The target was a PaREP1 domain-containing protein from the TACK group.

Target sequence: MEGRVDIYLSDAEEFLNEAIEEFNNGVKSGDQLKIRDAAEKAWNAVVQATNALIFAFMKKVPASHWERRRLLRELELANQVIAQLGFRDRYSARERNFHELVFYEGIVDINDIKVELDKVRRYINDVKNVIQVISH

Starting nanobody, numbered sequentially along the chain: EVQLVESGGGVVQPGGSLRLSCAASGFTVKDHILYWYRQAAGIERELIASILPGGRGLYVDSVKGRFTISRDNSENTMYLQMNSLRAEDTGLYYCATWYRRGLRITDVWGQGTLVTVSS

Computed backbone of the complex, before any changes:
Amino acid sequence: MEGRVDIYLSDAEEFLNEAIEEFNNGVKSGDQLKIRDAAEKAWNAVVQATNALIFAFMKKVPASHWERRRLLRELELANQVIAQLGFRDRYSARERNFHELVFYEGIVDINDIKVELDKVRRYINDVKNVIQVISH
Amino acid sequence: EVQLVESGGGVVQPGGSLRLSCAASGFTVKDHILYWYRQAAGIERELIASILPGGRGLYVDSVKGRFTISRDNSENTMYLQMNSLRAEDTGLYYCATWYRRGLRITDVWGQGTLVTVSS
């Protein structure tokens, strides 16, 4: 059971590391399709980190982005620290900024994507931090 | 009105120690997650430590065991205690946070304080 949380977190880290590598390669080579693919990997990192958070607190495996957002709302209502950390709004912002704008619509701004990648690192960090608290 | 100001950077020998400060204004450090980042020359800023409301710290592997993040609510200040410093710790150190304004999340960054680890 704890093993599933670890798998989700490991996948989140792997997706983000691959996204950063692919983004850097795309910038160096001028390959915007690589940059768009990197954005989708960064979005998948957020999805896996969110799966870790939901499973750690609720023992549920969400089947859709709609269900993940719904379950994040439930967590916020039940836990003030989770509400303060704003995971639902941050999840939705990363979906818009990576999945919708960069990957789907092809809007590539190198400096904005760098900022967004840092926000994914921060998101994963904060999920790990909160999960660490309940493991005691 | 929300500001973060780092201080305490300097030149130190390998194996030495340094304590960085991050003074906050316009919000209460007690109620916010706070971060330390560092940036070596020619590379991207990296997250190295964070502290939750309630005082728990989380660290990346490269600094775990050597660095300690903390806060002092009476001075509205966050700290980074850096021990066993190495040459690769050289860089600009930034503190950061975010806050909500309605539905928007707004990032706040300090200007950075320089740490140089050299013999």

All structures and outcomes described here were computed, and none was measured experimentally.

## Design 1: L103→R

The binder's L103, in CDR3, had no stable contact with the target. Predicted affinity increased when it became arginine, and this variant became the working design. R103 only grazed target D89, too slight a contact to explain the gain.

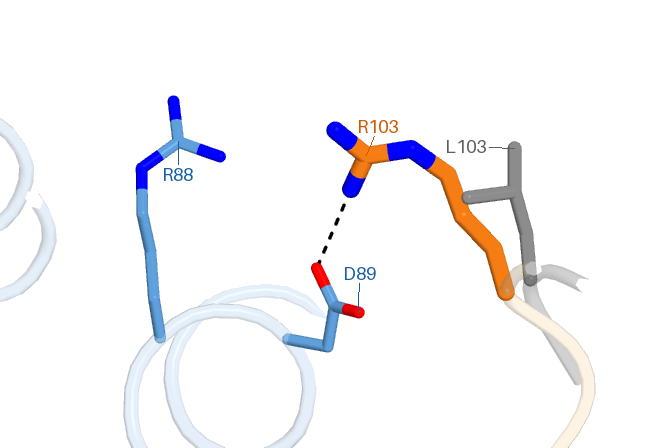
L103→R near target R88 and D89, with the old side chain gray, the new one orange and target residues blue. Only one of the repeated predictions is pictured each time, with dashes for its possible hydrogen bonds; a bond that most other predictions lack is treated as absent in the text.

## Design 2: G57→L

Leucine replaced G57 in CDR2, which lightly touched target N129 and Q132. Computed binding went down, so glycine stayed. L57 merely brushed N129, and although binder R56 gained packing against target V133, binder S50 lost its hydrogen bond to N129. The added side chain may have shifted the loop.

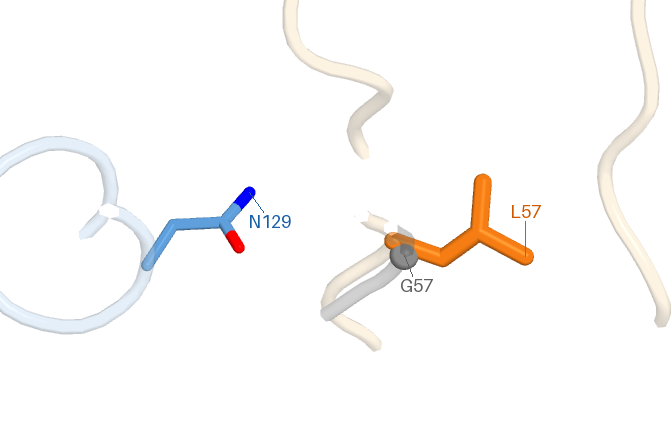
G57→L beside target N129.

## Design 3: W98→F

W98 in CDR3 lay against target L85 and R90. With phenylalanine there, the design was expected to be a stronger binder, and the mutation was kept. F98 preserved both contacts, while binder P53 gained packing against target Q84 and L85, and binder R56 against target V133. A more compact aromatic ring probably let CDR2 settle closer.

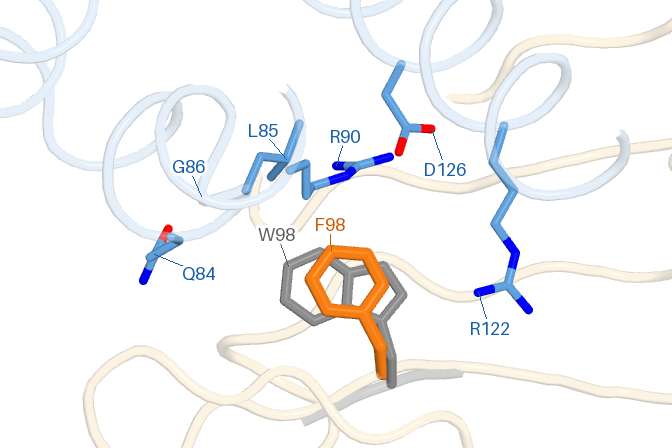
W98→F among target L85, R90, R122 and D126.

## Design 4: I33→H

Histidine took the place of I33, a CDR1 residue resting on target L85 and D126. By the model, this design was far less likely to bind, and it was dropped. No reliable complex emerged, perhaps because a polar ring was a poor substitute for hydrophobic packing against L85.

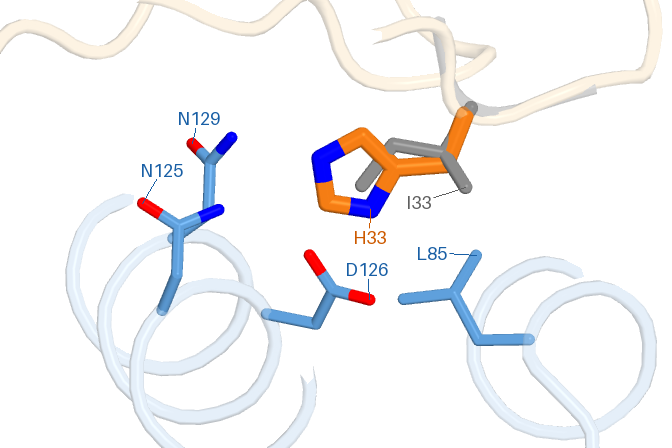
I33→H laid onto the earlier pose, with target L85 and D126.

## Design 5: R103→F

R103 in CDR3, in marginal contact with target D89, was changed to phenylalanine. Predicted affinity was essentially unchanged, and the working design retained arginine. F103 touched D89 just as lightly, suggesting that positive charge was not essential here.

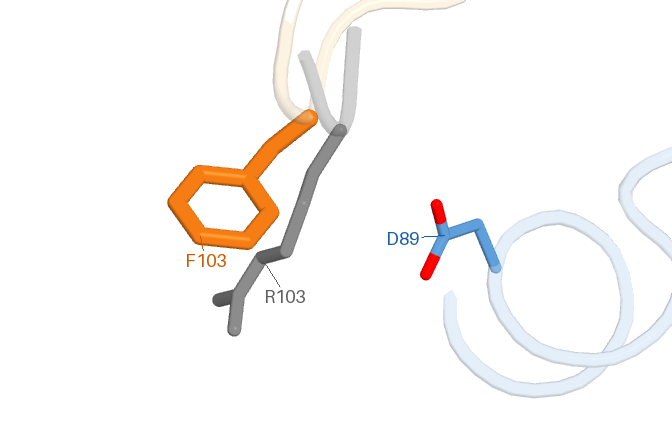
R103→F beside target D89.

## Design 6: F98→T

The CDR3 ring of F98, packed against target L85 and R90, gave way to threonine. Computed binding fell sharply, and F98 remained. The variant could not be placed with confidence. A short, polar side chain presumably left the ring's space unfilled.

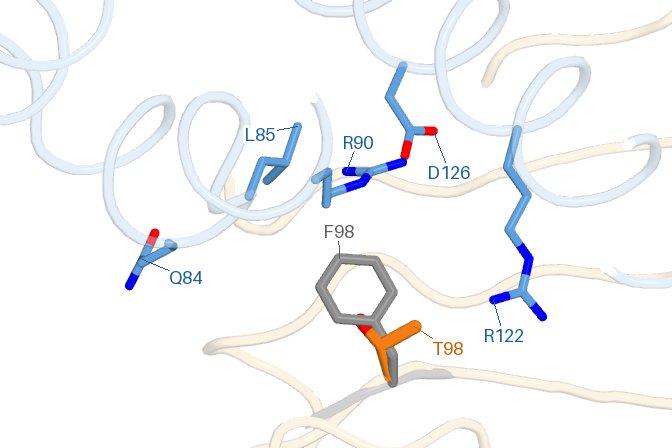
F98→T superimposed on the earlier pose, with target L85 and R90.

## Design 7: T97→D

Aspartate replaced T97, a CDR3 residue that only skimmed target R122. The mutation was expected to hurt greatly and was discarded. The binding geometry became uncertain, which so faint an original contact does not explain. The new charge may have disturbed the base of the loop.

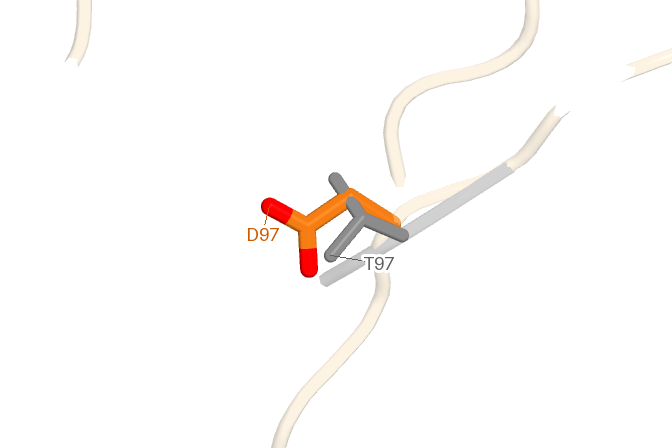
T97→D laid onto the earlier pose, with no target residue close enough to draw.

## Design 8: L58→T

L58 in CDR2, which lay across target N125, K128 and N129, was changed to threonine. The model rated this design more likely to bind, and T58 was carried forward. Of those partners, it kept only N129. Binder I105 gained packing against target D89, whereas binder S50 lost its hydrogen bond to N129 and binder L52 its contact with target V130. These changes do not readily explain the gain, although a small polar residue may suit this polar stretch of helix.

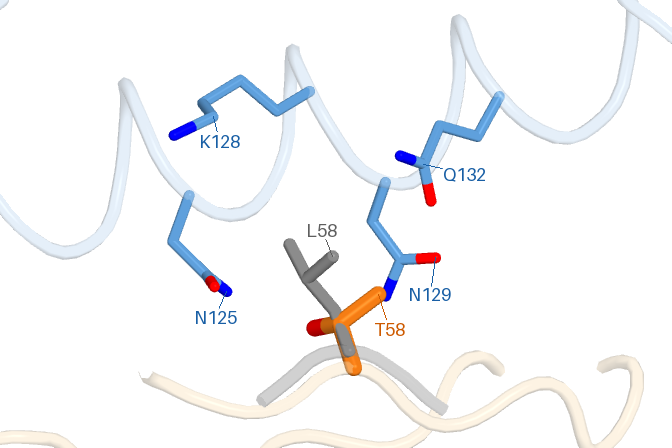
L58→T beside target N125, K128, N129 and Q132.

## Design 9: L52→D

In CDR2, L52 contacted target L85 and N129. Aspartate here lowered predicted affinity steeply and was not kept. No dependable bound arrangement was found, plausibly because burying a carboxylate beside hydrophobic L85 is costly.

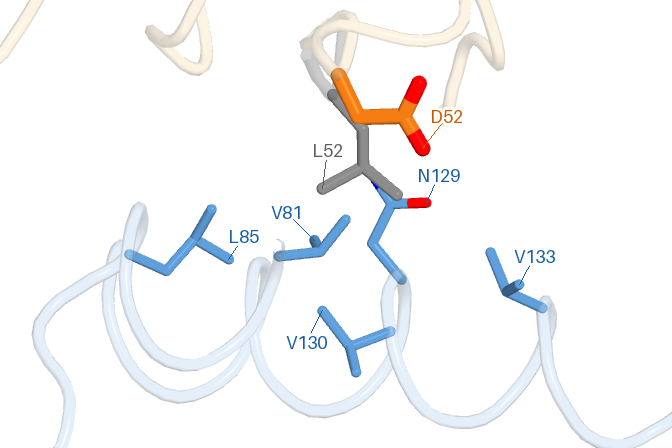
L52→D overlaid on the earlier pose, with target L85, N129 and V130.

## Design 10: F98→I

Isoleucine was substituted for F98, the CDR3 partner of target L85 and R90. A weaker binder was expected, so the working design stood. I98 held on to R90 but lost L85, while binder Y37 gained packing against target R122. Hydrophobicity alone seemed insufficient without the reach of a ring.

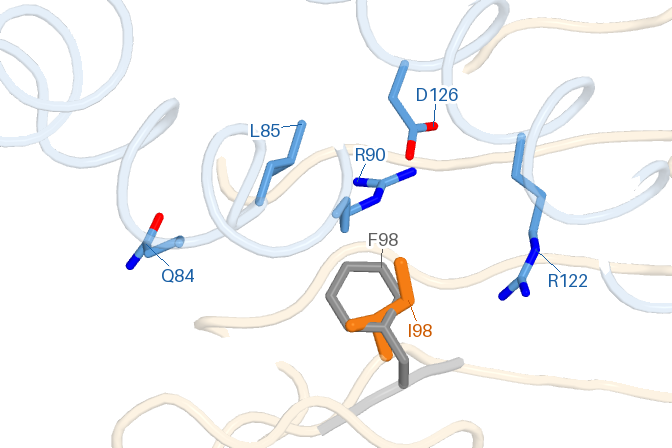
F98→I among target L85, R90 and R122.

## Design 11: L52→F

L52, set against target L85 and N129 in CDR2's part of the interface, was enlarged to phenylalanine. Computed binding declined, and leucine was retained. F52 met target N129 and V130 but no longer packed against L85. Binder P53 also lost L85, and binder S50 lost its hydrogen bond to target N125, suggesting that the extra bulk displaced the loop.

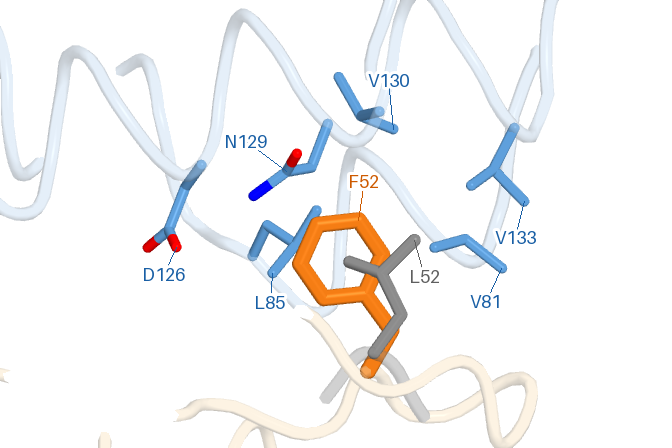
L52→F among target L85, N129 and V130.

## Design 12: R100→D

Aspartate replaced R100 in CDR3, which formed a salt bridge with target D89, hydrogen-bonded to the A83 backbone and rested on G86. The result was far less likely to bind, by the model, and was set aside. It had no convincing placement on the target. The short acid probably could not reach A83 and would repel D89.

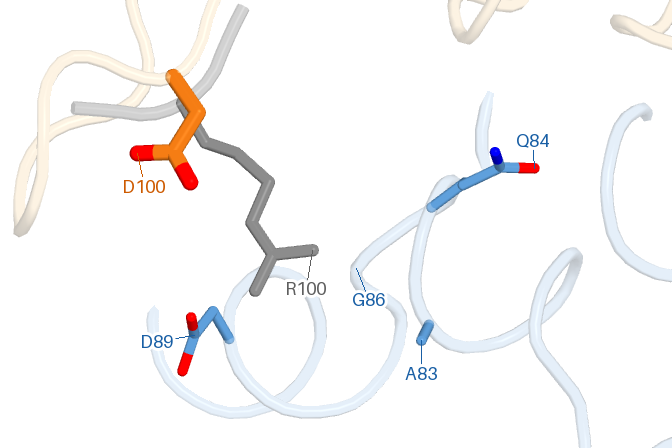
R100→D laid onto the earlier pose, with target A83, G86 and D89.

## Design 13: F98→D

F98 in CDR3, still against target L85 and R90, was changed to aspartate. Predicted affinity decreased greatly, and the mutation was rejected. D98 formed salt bridges with target K119 and R122 and packed against the latter. Binder S50 regained its hydrogen bond to target N129, and binder D107 met K119. However, binder L52, P53 and R100 lost their respective contacts with target L85, Q84 and the A83 backbone. New charge pairs apparently could not compensate for disrupted packing around L85.

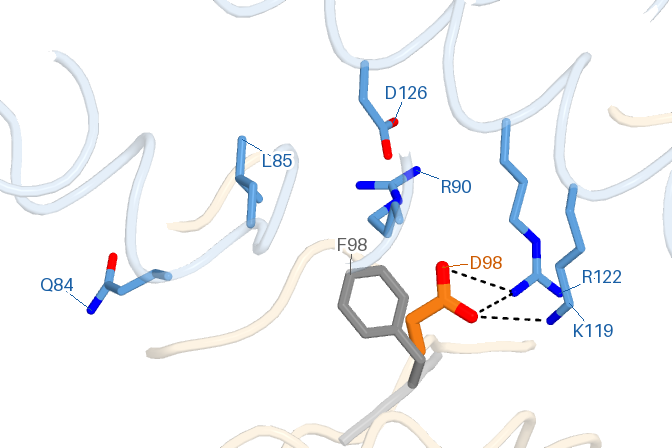
F98→D among target L85, R90, K119 and R122.

## Design 14: S50→P

S50 in CDR2 hydrogen-bonded to target N125. Proline at this position was expected to hurt severely, so serine stayed. The model gave no trustworthy complex. Proline lacks both the hydroxyl and a backbone amide hydrogen, and may have distorted the strand as well as removing the bond.

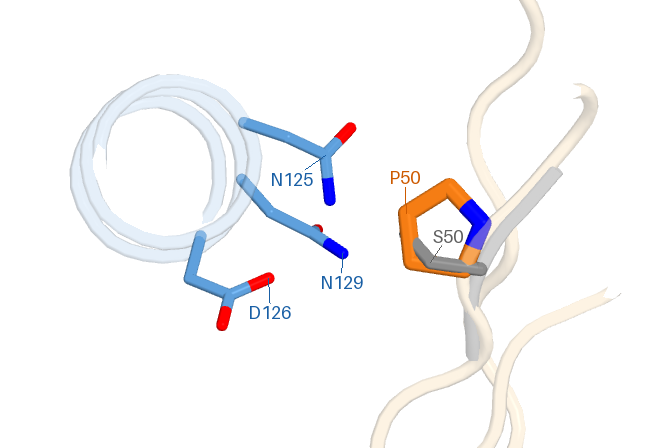
S50→P superimposed on the earlier pose, with target N125, D126 and N129.

## Design 15: I105→W

Tryptophan replaced I105, which leaned from CDR3 against target D89 and R90. This design was expected to be a much weaker binder and went no further. Its position on the target was unresolved, possibly because the large indole crowded the space beside those residues.

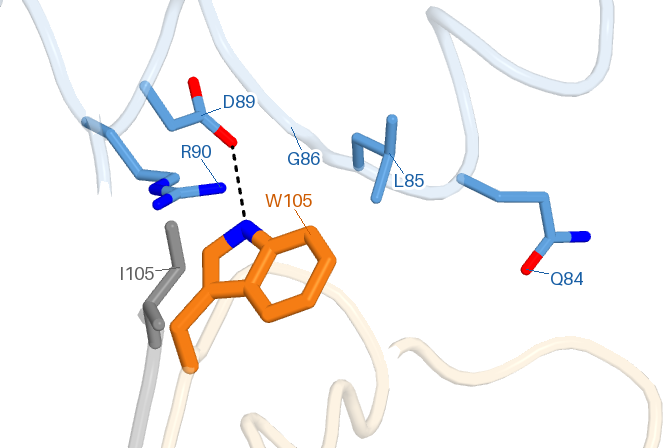
I105→W near target G86, D89 and R90.

## Design 16: P53→I

P53 in CDR2 sat against target Q84 and L85. With isoleucine instead, computed binding dropped steeply, and proline was retained. I53 made only glancing contact with target V81 and Q84. Binder I105 lost target D89, although binder S50 recovered its hydrogen bond to target N129. Proline's compact, rigid ring may have shaped the loop to fit this surface.

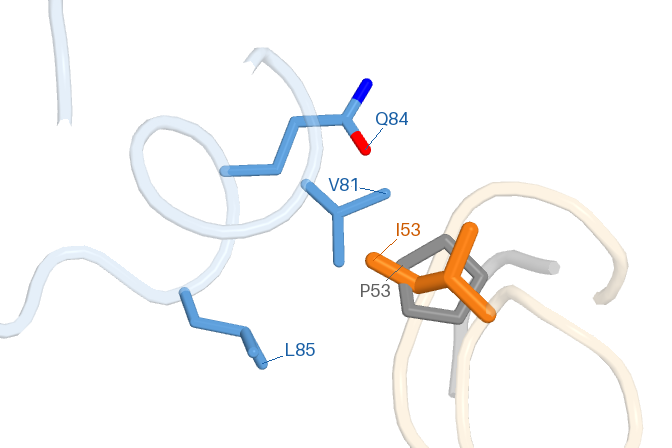
P53→I beside target V81, Q84 and L85.

## Design 17: D107→I

D107 in CDR3, salt-bridged to target R122, was changed to isoleucine. Predicted affinity decreased sharply, leaving the working design unchanged. No binding mode could be assigned reliably. The likely cause was the loss of a countercharge for R122.

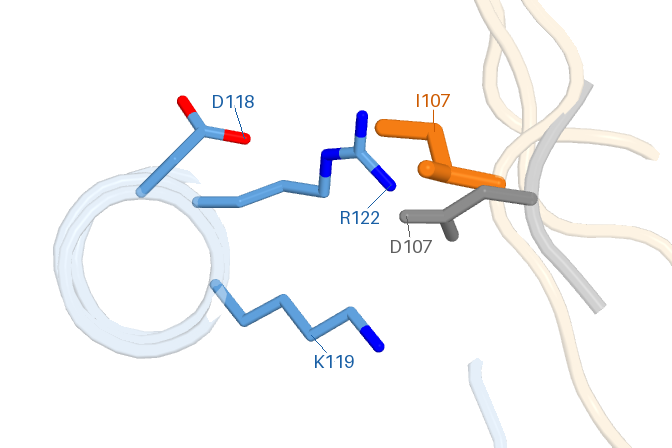
D107→I overlaid on the earlier pose, with target D118, K119 and R122.

## The resulting design and the target's preferences

The best design in the series was design 8, which combined L103→R, W98→F and L58→T. It had a confidently modelled interface and was expected to be a much stronger binder than the start.

Final sequence: EVQLVESGGGVVQPGGSLRLSCAASGFTVKDHILYWYRQAAGIERELIASILPGGRGTYVDSVKGRFTISRDNSENTMYLQMNSLRAEDTGLYYCATFYRRGRRITDVWGQGTLVTVSS

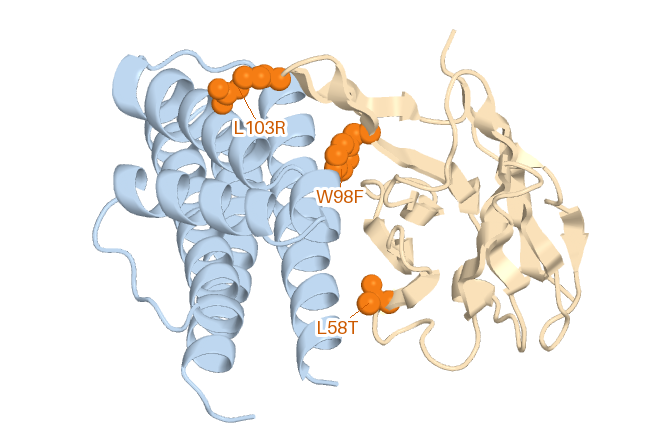
The final complex, with the target pale blue, the binder pale orange and side chains that differ from the start as orange spheres.

The predictions favored closely fitted hydrophobic packing around target L85, supplied by binder I33, L52, P53 and F98. Shape mattered: phenylalanine outranked tryptophan and isoleucine at 98, whereas leucine outranked phenylalanine at 52. Around this patch they favored complementary charges, with binder R100 facing target D89 and binder D107 facing target R122. Small polar residues at binder positions 50 and 58 suited target N125 and N129, and the medium-sized binder I105 fitted against target D89 and R90.

Binder position 103 accepted arginine or phenylalanine, although in the final complex R103 formed a salt bridge with target D89 while lying near the like-charged R88. Binder Y35 hydrogen-bonded to target D126, binder Y37 did so to target D118 and R122, and binder E44 paired with target K114, but these positions were never varied.

The predictions disfavored polar or charged residues at binder positions 33, 52 and 98, added bulk at 52, 57 and 105, and loss of the charge pairs at 100 and 107. They also argued against aspartate at 97, introducing proline at 50 and replacing it at 53.